Engineer: The target is a GntR family transcriptional regulator from the Terrabacteria group: MIQISYQDPRPIYEQVRDAYRQQILAGVLEPGVQLPSVRELSSRLAVNPNTIQRAYRELEQEGCISSVRGKGSFVADVSGAAEARRRELFERFDQLVHELESLGVTPAELGQRVGGGEG

The starting binder is a nanobody: QVQLVESGGGMVQPGGSLRLSCAASGFTFSDYAMSWVRRAPGKGPEWVSTIYTFLYVPSYADSVKGRFTISRDNAKNTLYLQMNSLKPEDTALYYCARINYYDDGPYFDHWGQGTQVTVSS

The predicted pose of the binder on its target:
């Protein structure tokens, strides 16, 4: 169930890509599930088929889905990859935080940038 | 202009190791899934491994699984293939290839010139 918004500043193809990526990473769409065809989804959302094709192509580049010739696009098994990716990103985040602290940035300043000390 | 330049090939005895590199330029490397493909003498191309742009869980041909490890460094625009426990049947010209996903499946839209790996006693 994908929804788009014309008031969202992101291009439509990014909205579609990000929505499916999130559903796949959250496990809402299980591995092996077939996505709607480009024509089916573009008709449902009333958007140019090229927009959906681009979103699907980017999901394939990301490893979130895979296509089988003549059969469609299917959700890939990403369960271990999401956990590994989170771990990698936190390692890079910690390195950046360490460098910022060595330049005199305080924990209070870092907290404000992430979400504000109260939010 | 897309360029892919492989290096790190050479001669090695069975059981040895090599690390291949592929330097990429002329495109946004981090936007593309990448593969290693090899061609043994007198044979057609054989897919070896693929690594993706967001989920870095690579895939491997059964013939190399457990022995080869693909990786990428997006900051250096470089693709790698660590090859361990090499066998004579791994002798081939190894290509770095960029993947595109037009229509119903992946295809390789750009290739390097390849780097030779020779495994012999």
């Amino acid at each position: 169930m994908i929804q788009i918004s014309y008031q969202d500043p992101r291009p439509i193809y990014e909205q579609v890509r990000d929505a499916y990526r999130q559903q796949i990473l959250a496990g809402v769409l299980e591995p092996g599930v077939q996505l709607p065809s480009v024509r089916e989804l573009s008709s449902r959302l009333a958007v140019n088929p090229n927009t959906i094709q681009r979103a699907y192509r980017e999901l394939e580049q990301e490893g979130c889905i895979s296509s089988v010739r003549g059969k469609g696009s299917f959700v890939a098994d990403v369960s271990g990859a999401a956990e590994a990716r989170r771990r990698e990103l936190f390692e890079r985040f910690d390195q950046l935080v360490h460098e910022l602290e060595s330049l005199g940035v305080t924990p209070a300043e870092l907290g404000q940038r992430v979400g504000g000390g109260e939010g | 202009q897309v360029q892919l330049v492989e290096s790190g090939g050479g001669m090695v005895q069975p059981g040895g190791s090599l690390r291949l590199s592929c330097a990429a330029s002329g495109f946004t490397f981090s936007d593309y899934a990448m593969s290693w493909v090899r061609r043994a003498p007198g044979k057609g191309p054989e897919w070896v491994s693929t690594i993706y742009t967001f989920l870095y869980v690579p895939s491997y041909a059964d013939s190399v699984k457990g022995r080869f490890t693909i990786s990428r460094d997006n900051a250096k625009n470089t693709l790698y293939l660590q090859m361990n426990s090499l066998k004579p049947e791994d002798t081939a010209l190894y290509y770095c290839a960029r993947i595109n996903y037009y229509d119903d499946g992946p295809y390789f839209d750009h290739w390097g010139q390849g780097t030779q790996v020779t495994v012999s006693s």

How does it sit on the target?

Analyst: All structures and outcomes here come from comparing computed predictions, not from measurement. Numbering runs sequentially along each chain, without an antibody scheme.

The interface centres on the target's helical Gln61, which hydrogen bonds with the backbones of binder Ala33 in CDR1, Thr53 in CDR2 and Ile99 in CDR3. Elsewhere in CDR2, Tyr52 covers target Gln61 to Gly63, Phe54 meets target Arg21 and Glu62, and Leu55 and Val57 reach target Ala81. In CDR3, Tyr101 and Tyr102 lie against target Arg57, and Asp104 against target Arg69.

Engineer: Is changing threonine 53 to glycine likely to hurt the interaction?

Analyst: Yes, it is predicted to hurt. Binder Thr53 rests against target Gln61 and hydrogen bonds to its backbone, while the mutant has no reliable placement. Glycine probably sacrifices that fit and loosens CDR2. The start remains the reference, the best design so far, on which each mutant is built.

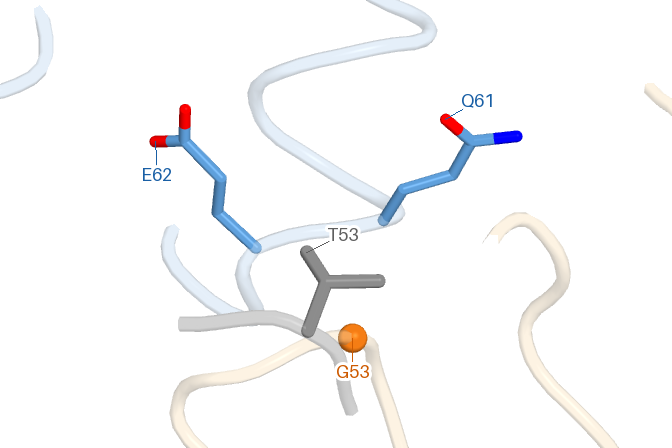
Threonine 53 to glycine near target Gln61 and Glu62, with the old side chain gray, the new residue orange and target residues blue. Dashes in these pictures mark polar contacts in a single prediction; the description keeps to bonds found in a majority of the models.

Engineer: Is the asparagine 100 to glycine mutant a weaker or stronger partner?

Analyst: Weaker, by prediction. Asn100 in CDR3 only grazes target Gln61, and the mutant's position is uncertain, so contacts explain little. Glycine may make the loop too flexible.

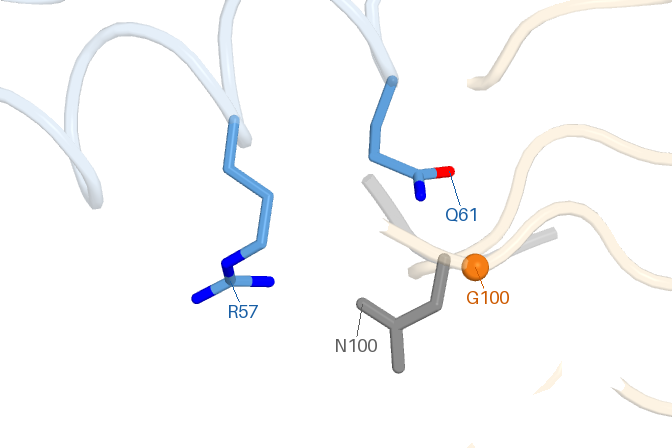
Asparagine 100 to glycine, with target Arg57 and Gln61.

Engineer: True or false: tyrosine 32 to aspartate would boost affinity.

Analyst: False; predicted affinity goes down. Tyr32 in CDR1 only brushes target Gln61, yet the mutant cannot be placed with confidence. The ring may support the loop's shape.

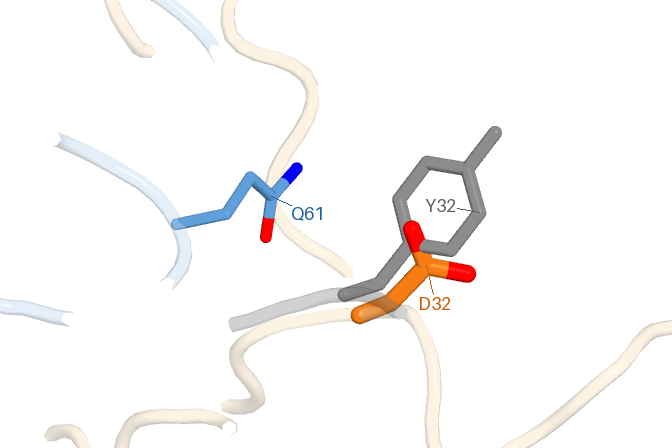
Tyrosine 32 to aspartate beside target Gln61.

Engineer: Give a verdict on tyrosine 101 to arginine: tighter, looser or the same?

Analyst: Looser, as modelled. The binder's ring lies against target Arg57, Glu60 and Gln61, and no dependable arrangement emerges with arginine. It plausibly loses a flat packing surface while bringing positive charge near that target arginine.

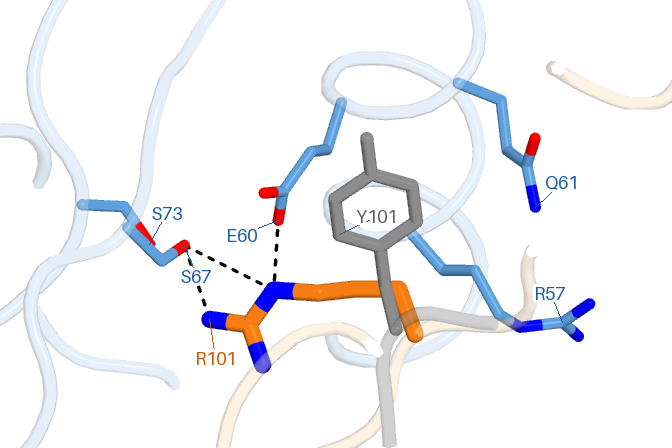
Tyrosine 101 to arginine, with target Arg57, Glu60 and Gln61.

Engineer: Tell me whether threonine 53 to glutamine binds better or worse than the reference.

Analyst: Worse, in the prediction, with no trustworthy placement. Glutamine can hydrogen bond too, but is probably too long for threonine's close fit against target Gln61.

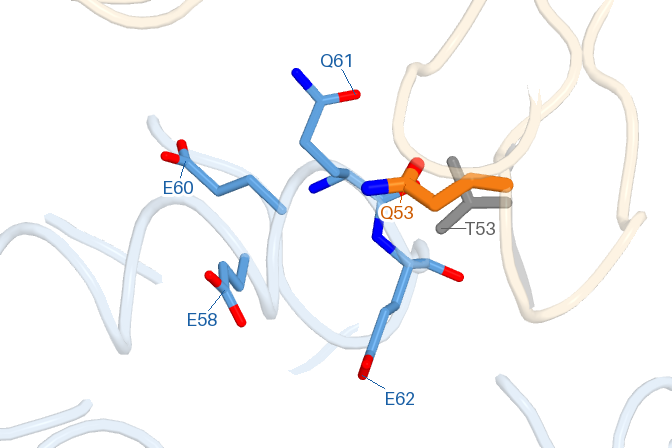
Threonine 53 to glutamine, laid onto the earlier design's pose, near target Glu60, Gln61 and Glu62.

Engineer: Is tyrosine 102 to aspartate likely to hurt?

Analyst: No, it is predicted to help. The binder's tyrosine leans on target Arg57, whereas aspartate hardly reaches it, and binder Asp104 gains a salt bridge with target Arg69. Extra negative charge may suit a loop facing these arginines. This mutant becomes the reference.

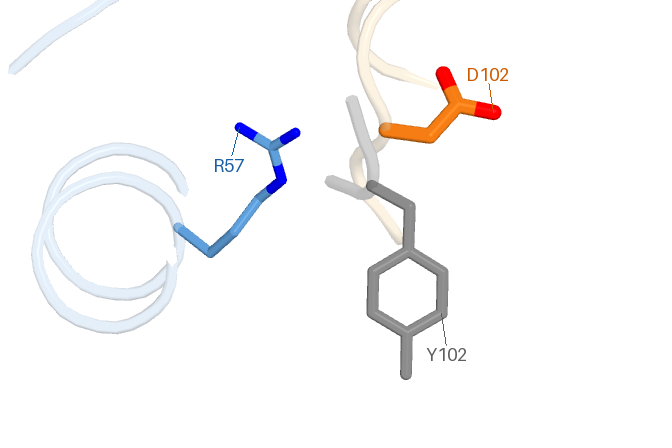
Tyrosine 102 to aspartate beside target Arg57.

Engineer: Does valine 57 to phenylalanine with tyrosine 101 to aspartate make a weaker or stronger partner?

Analyst: Far weaker, the prediction suggests. In the reference, binder Val57 touches target Ala81, while binder Tyr101 hydrogen bonds with target Arg57 and Glu60 and covers Gln61. The mutant has no convincing fit. Crowding at the first position or losing the ring at the second could be responsible.

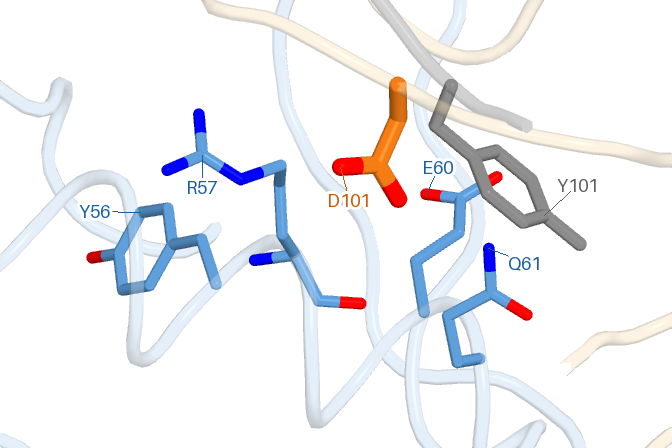
Tyrosine 101 to aspartate, with target Tyr56, Arg57, Glu60 and Gln61.

Engineer: True or false: alanine 33 to serine would raise affinity.

Analyst: False; computed affinity falls. Binder Ala33 bonds to target Gln61 through its backbone, which serine could also do. The mutant's placement is too uncertain to show why it suffers in this background.

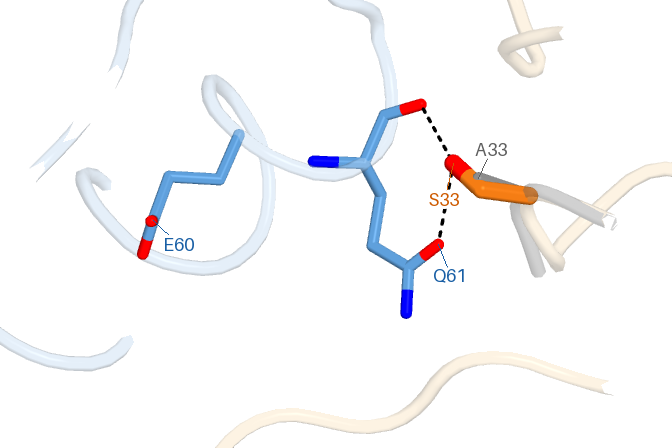
Alanine 33 to serine near target Glu60 and Gln61.

Engineer: Your verdict on proline 58 to lysine: tighter, looser or the same?

Analyst: Tighter, as predicted, so it is carried forward. Neither residue keeps steady contact with the target. Binder Phe54 gains target Cys64, while binder Leu55 loses target Val78 and the salt bridge to target Arg69 disappears. Removing proline may let CDR2 settle differently, but these contacts do not clearly explain the gain.

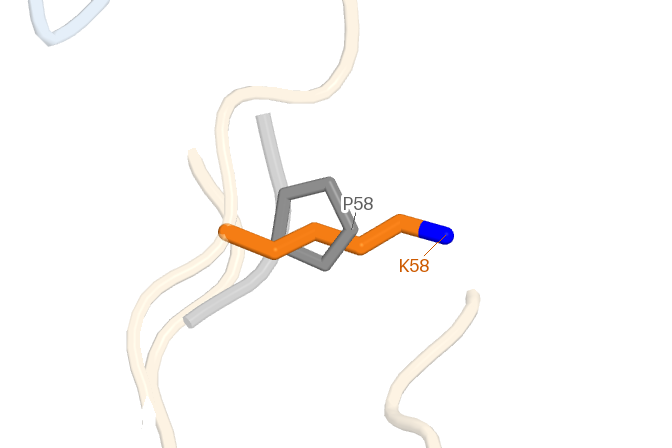
Proline 58 to lysine, with no target residue close enough to draw.

Engineer: Does alanine 33 to serine with aspartate 104 to asparagine leave binding better or worse?

Analyst: Better, as modelled, and both enter the reference. Binder Ser33 keeps the backbone bond to target Gln61 and adds a side-chain hydrogen bond, while binder Asn104 only skims target Arg69. CDR2 gains contacts with target Val78 and Arg85, although its Phe54 loses target Leu25 and Cys64 and its Leu55 loses target Ala81. Serine alone fares worse in the earlier background, so any benefit may depend on binder Lys58 or Asn104.

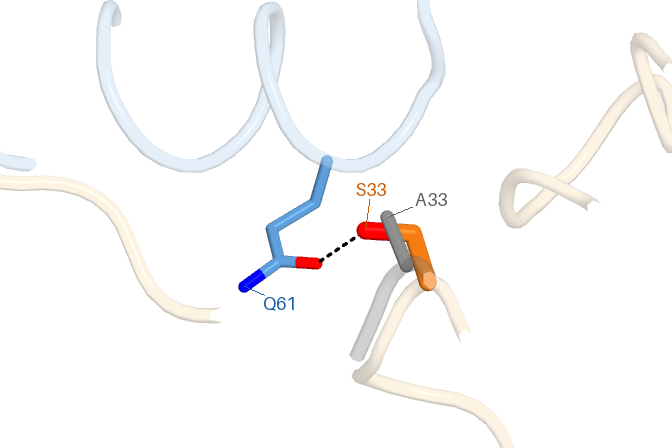
Alanine 33 to serine beside target Gln61.

Engineer: Is tyrosine 101 to asparagine with aspartate 103 to lysine likely to hurt?

Analyst: Yes, a large loss is predicted, with no reliable placement. Binder Tyr101 covers target Glu60 and Gln61, and binder Asp103 hydrogen bonds to target Gln53 and forms a salt bridge with Arg57. Ring loss and charge reversal could each contribute.

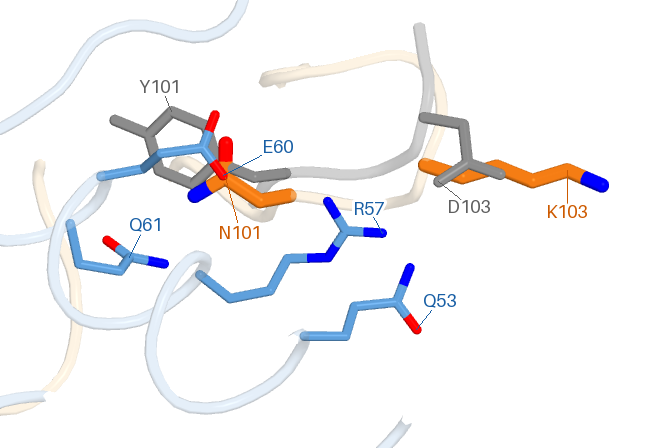
Tyrosine 101 to asparagine and aspartate 103 to lysine, laid onto the earlier design's pose, with target Gln53, Arg57, Glu60 and Gln61.

Engineer: Is the mutant with phenylalanine 54 to tryptophan and isoleucine 99 to serine a weaker or stronger partner?

Analyst: Stronger, by prediction, making it the reference. Binder Trp54 keeps target Arg21 and Glu62 and adds Leu25 and Cys64, giving up a backbone bond to target Arg85. Binder Ser99 retains the backbone bond to target Gln61, while binder Tyr101 loses its bond to target Glu60. The larger ring plausibly fills its patch better, though this pair does not separate the two effects.

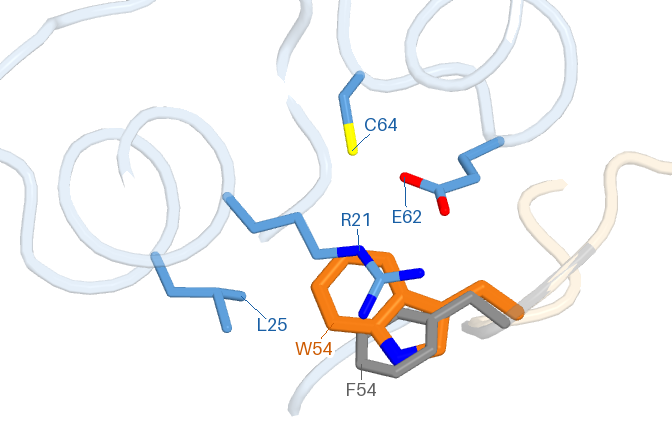
Phenylalanine 54 to tryptophan among target Arg21, Leu25, Glu62 and Cys64.

Engineer: True or false: tryptophan 54 to glutamate would boost affinity.

Analyst: False; expected affinity drops sharply, and the binder's position becomes uncertain. Glutamate removes the broad ring lying on target Leu25 and Cys64, and probably repels target Glu62.

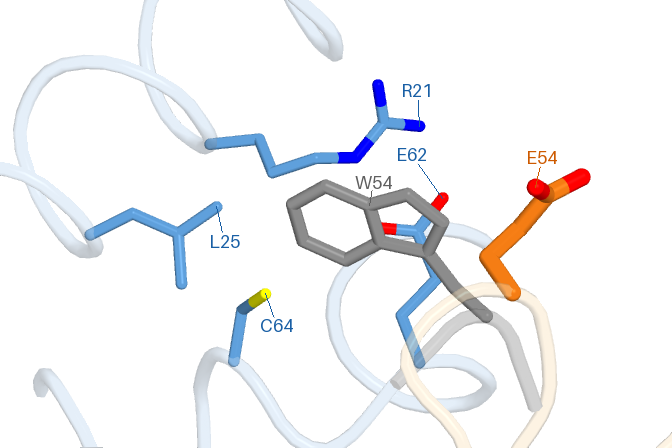
Tryptophan 54 to glutamate among target Arg21, Leu25, Glu62 and Cys64.

Engineer: Give a verdict on leucine 55 to tryptophan with asparagine 104 to aspartate.

Analyst: Much looser, as computed. Binder Leu55 fits against target Val78, Ala82 and Arg85, but tryptophan meets target Glu88 instead. Binder Trp54 trades target Arg21 and Cys64 for Ala81 and Arg85. Binder Asp104 restores the salt bridge to target Arg69, which apparently cannot offset a displaced CDR2.

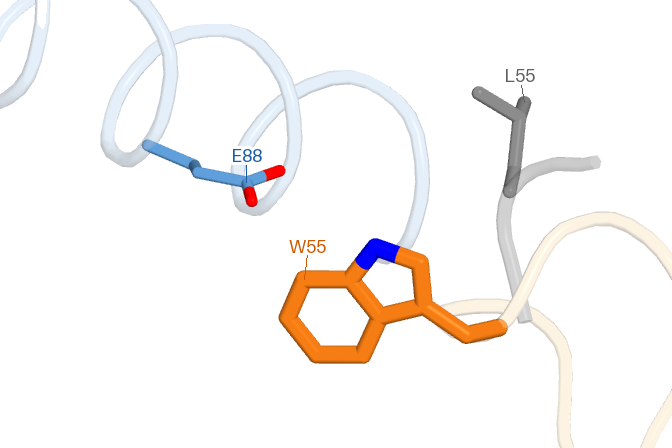
Leucine 55 to tryptophan near target Glu88, with the old binder laid onto the new pose.

Engineer: Tell me whether tyrosine 32 to glutamine with leucine 55 to tyrosine binds better or worse than the reference.

Analyst: Far worse, in the prediction. Binder residue 32 grazes target Gln61 either way. Binder Tyr55 leaves leucine's site and scarcely reaches target Glu88, while binder Trp54 loses target Arg21, Glu62 and Cys64. The similar shift in both mutants suggests that aromatics are too bulky at binder position 55, though neither isolates that substitution.

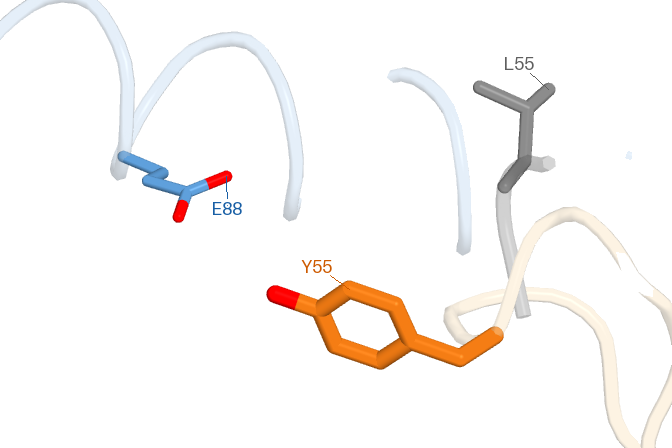
Leucine 55 to tyrosine near target Glu88, with the old binder laid onto the new pose.

Engineer: Is valine 57 to tryptophan likely to hurt the interaction?

Analyst: Yes, it is predicted to hurt greatly. Binder Val57 nestles against target Val78 and Ala81, and the mutant finds no dependable fit. There is probably too little room for tryptophan.

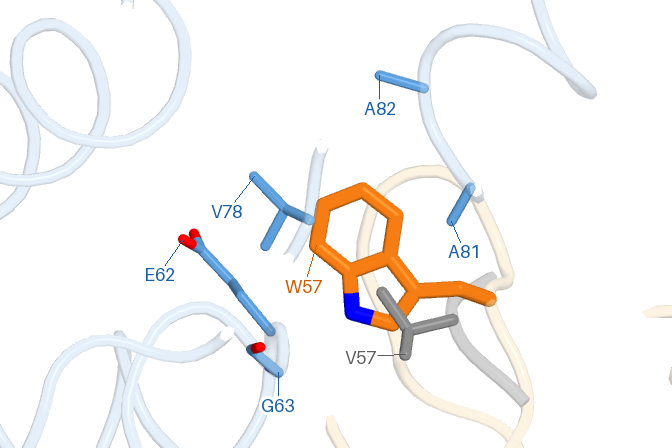
Valine 57 to tryptophan, with target Val78, Ala81 and Ala82.

Engineer: Is the tryptophan 54 to tyrosine mutant a weaker or stronger partner?

Analyst: Much weaker, as modelled. Tyrosine keeps target Arg21 and Glu62 but misses Leu25 and Cys64, and binder Tyr56 loses target Arg85. A smaller ring tipped with a polar hydroxyl may suit this patch's nonpolar side poorly.

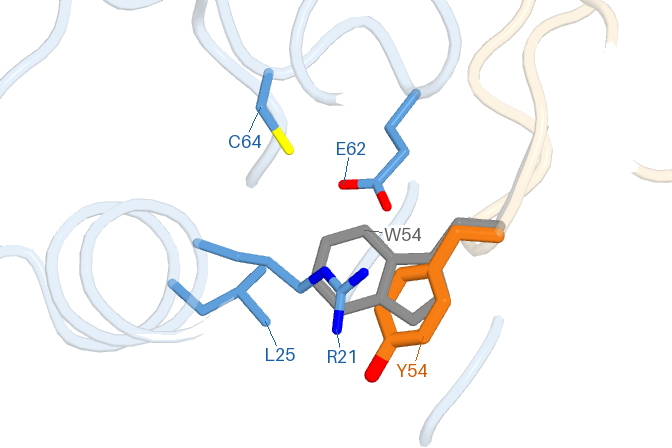
Tryptophan 54 to tyrosine among target Arg21, Leu25, Glu62 and Cys64.

Engineer: True or false: tyrosine 52 to lysine with tryptophan 54 to phenylalanine would raise affinity.

Analyst: False; predicted affinity goes down. Binder Lys52 still covers target Gln61 to Gly63 and bonds to the backbone of target Glu60, and binder Ser33 and Thr53 also gain hydrogen bonds. However, binder Phe54 misses target Cys64, and binder Val57 loses target Val78. The lost packing seems to outweigh the added bonds, with neither substitution separately accountable.

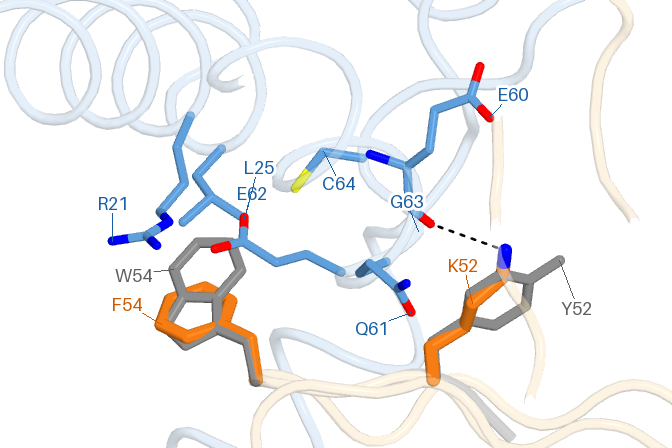
Tyrosine 52 to lysine and tryptophan 54 to phenylalanine, with target Arg21, Leu25 and Glu60 to Cys64.

Engineer: Tighter, looser or the same for tyrosine 52 to glutamine with tyrosine 101 to histidine?

Analyst: Far looser, by prediction, and without a credible placement. Both binder tyrosines lie against target Gln61 and its neighbours. Smaller, more polar replacements probably cover that surface less well, though their shares of the loss are unknown.

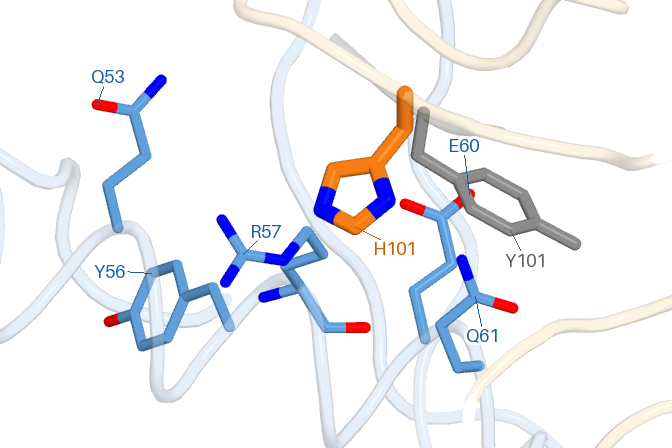
Tyrosine 101 to histidine, with target Arg57, Glu60 and Gln61.

Engineer: Which design ranks best overall?

Analyst: The one carrying alanine 33 to serine, phenylalanine 54 to tryptophan, proline 58 to lysine, isoleucine 99 to serine, tyrosine 102 to aspartate and aspartate 104 to asparagine. It has a confidently modelled interface and is predicted to bind far better than the start: QVQLVESGGGMVQPGGSLRLSCAASGFTFSDYSMSWVRRAPGKGPEWVSTIYTWLYVKSYADSVKGRFTISRDNAKNTLYLQMNSLKPEDTALYYCARSNYDDNGPYFDHWGQGTQVTVSS

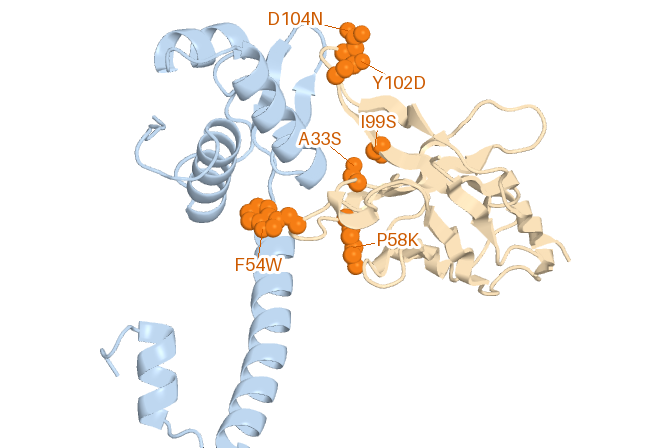
The whole final complex, with the target pale blue, the binder pale orange and side chains that differ from the start as orange spheres.

Engineer: What does this target want from a binder?

Analyst: The predictions favor surrounding target Gln61 with hydrogen bonds from binder Ser33, Thr53 and the backbone at position 99, flanked by the rings of binder Tyr52 and Tyr101. Serine 33 is favored only in combination with other substitutions.

In CDR2, they favor tryptophan at 54, spanning target Arg21, Leu25, Glu62 and Cys64, and modest aliphatic side chains at binder positions 55 and 57, against the stretch from target Val78 to Arg85. Lysine is preferred to proline at binder position 58, apparently indirectly. In CDR3, they favor aspartates at 102 and 103 near target Arg57, while a salt bridge to target Arg69 looks dispensable.

On the binder, the predictions argue against glycine at 53 or 100, glutamine at 53, aspartate at 32, glutamate or tyrosine at 54, bulky aromatics at 55 or 57, and replacing Tyr101, although some of that evidence comes from paired substitutions.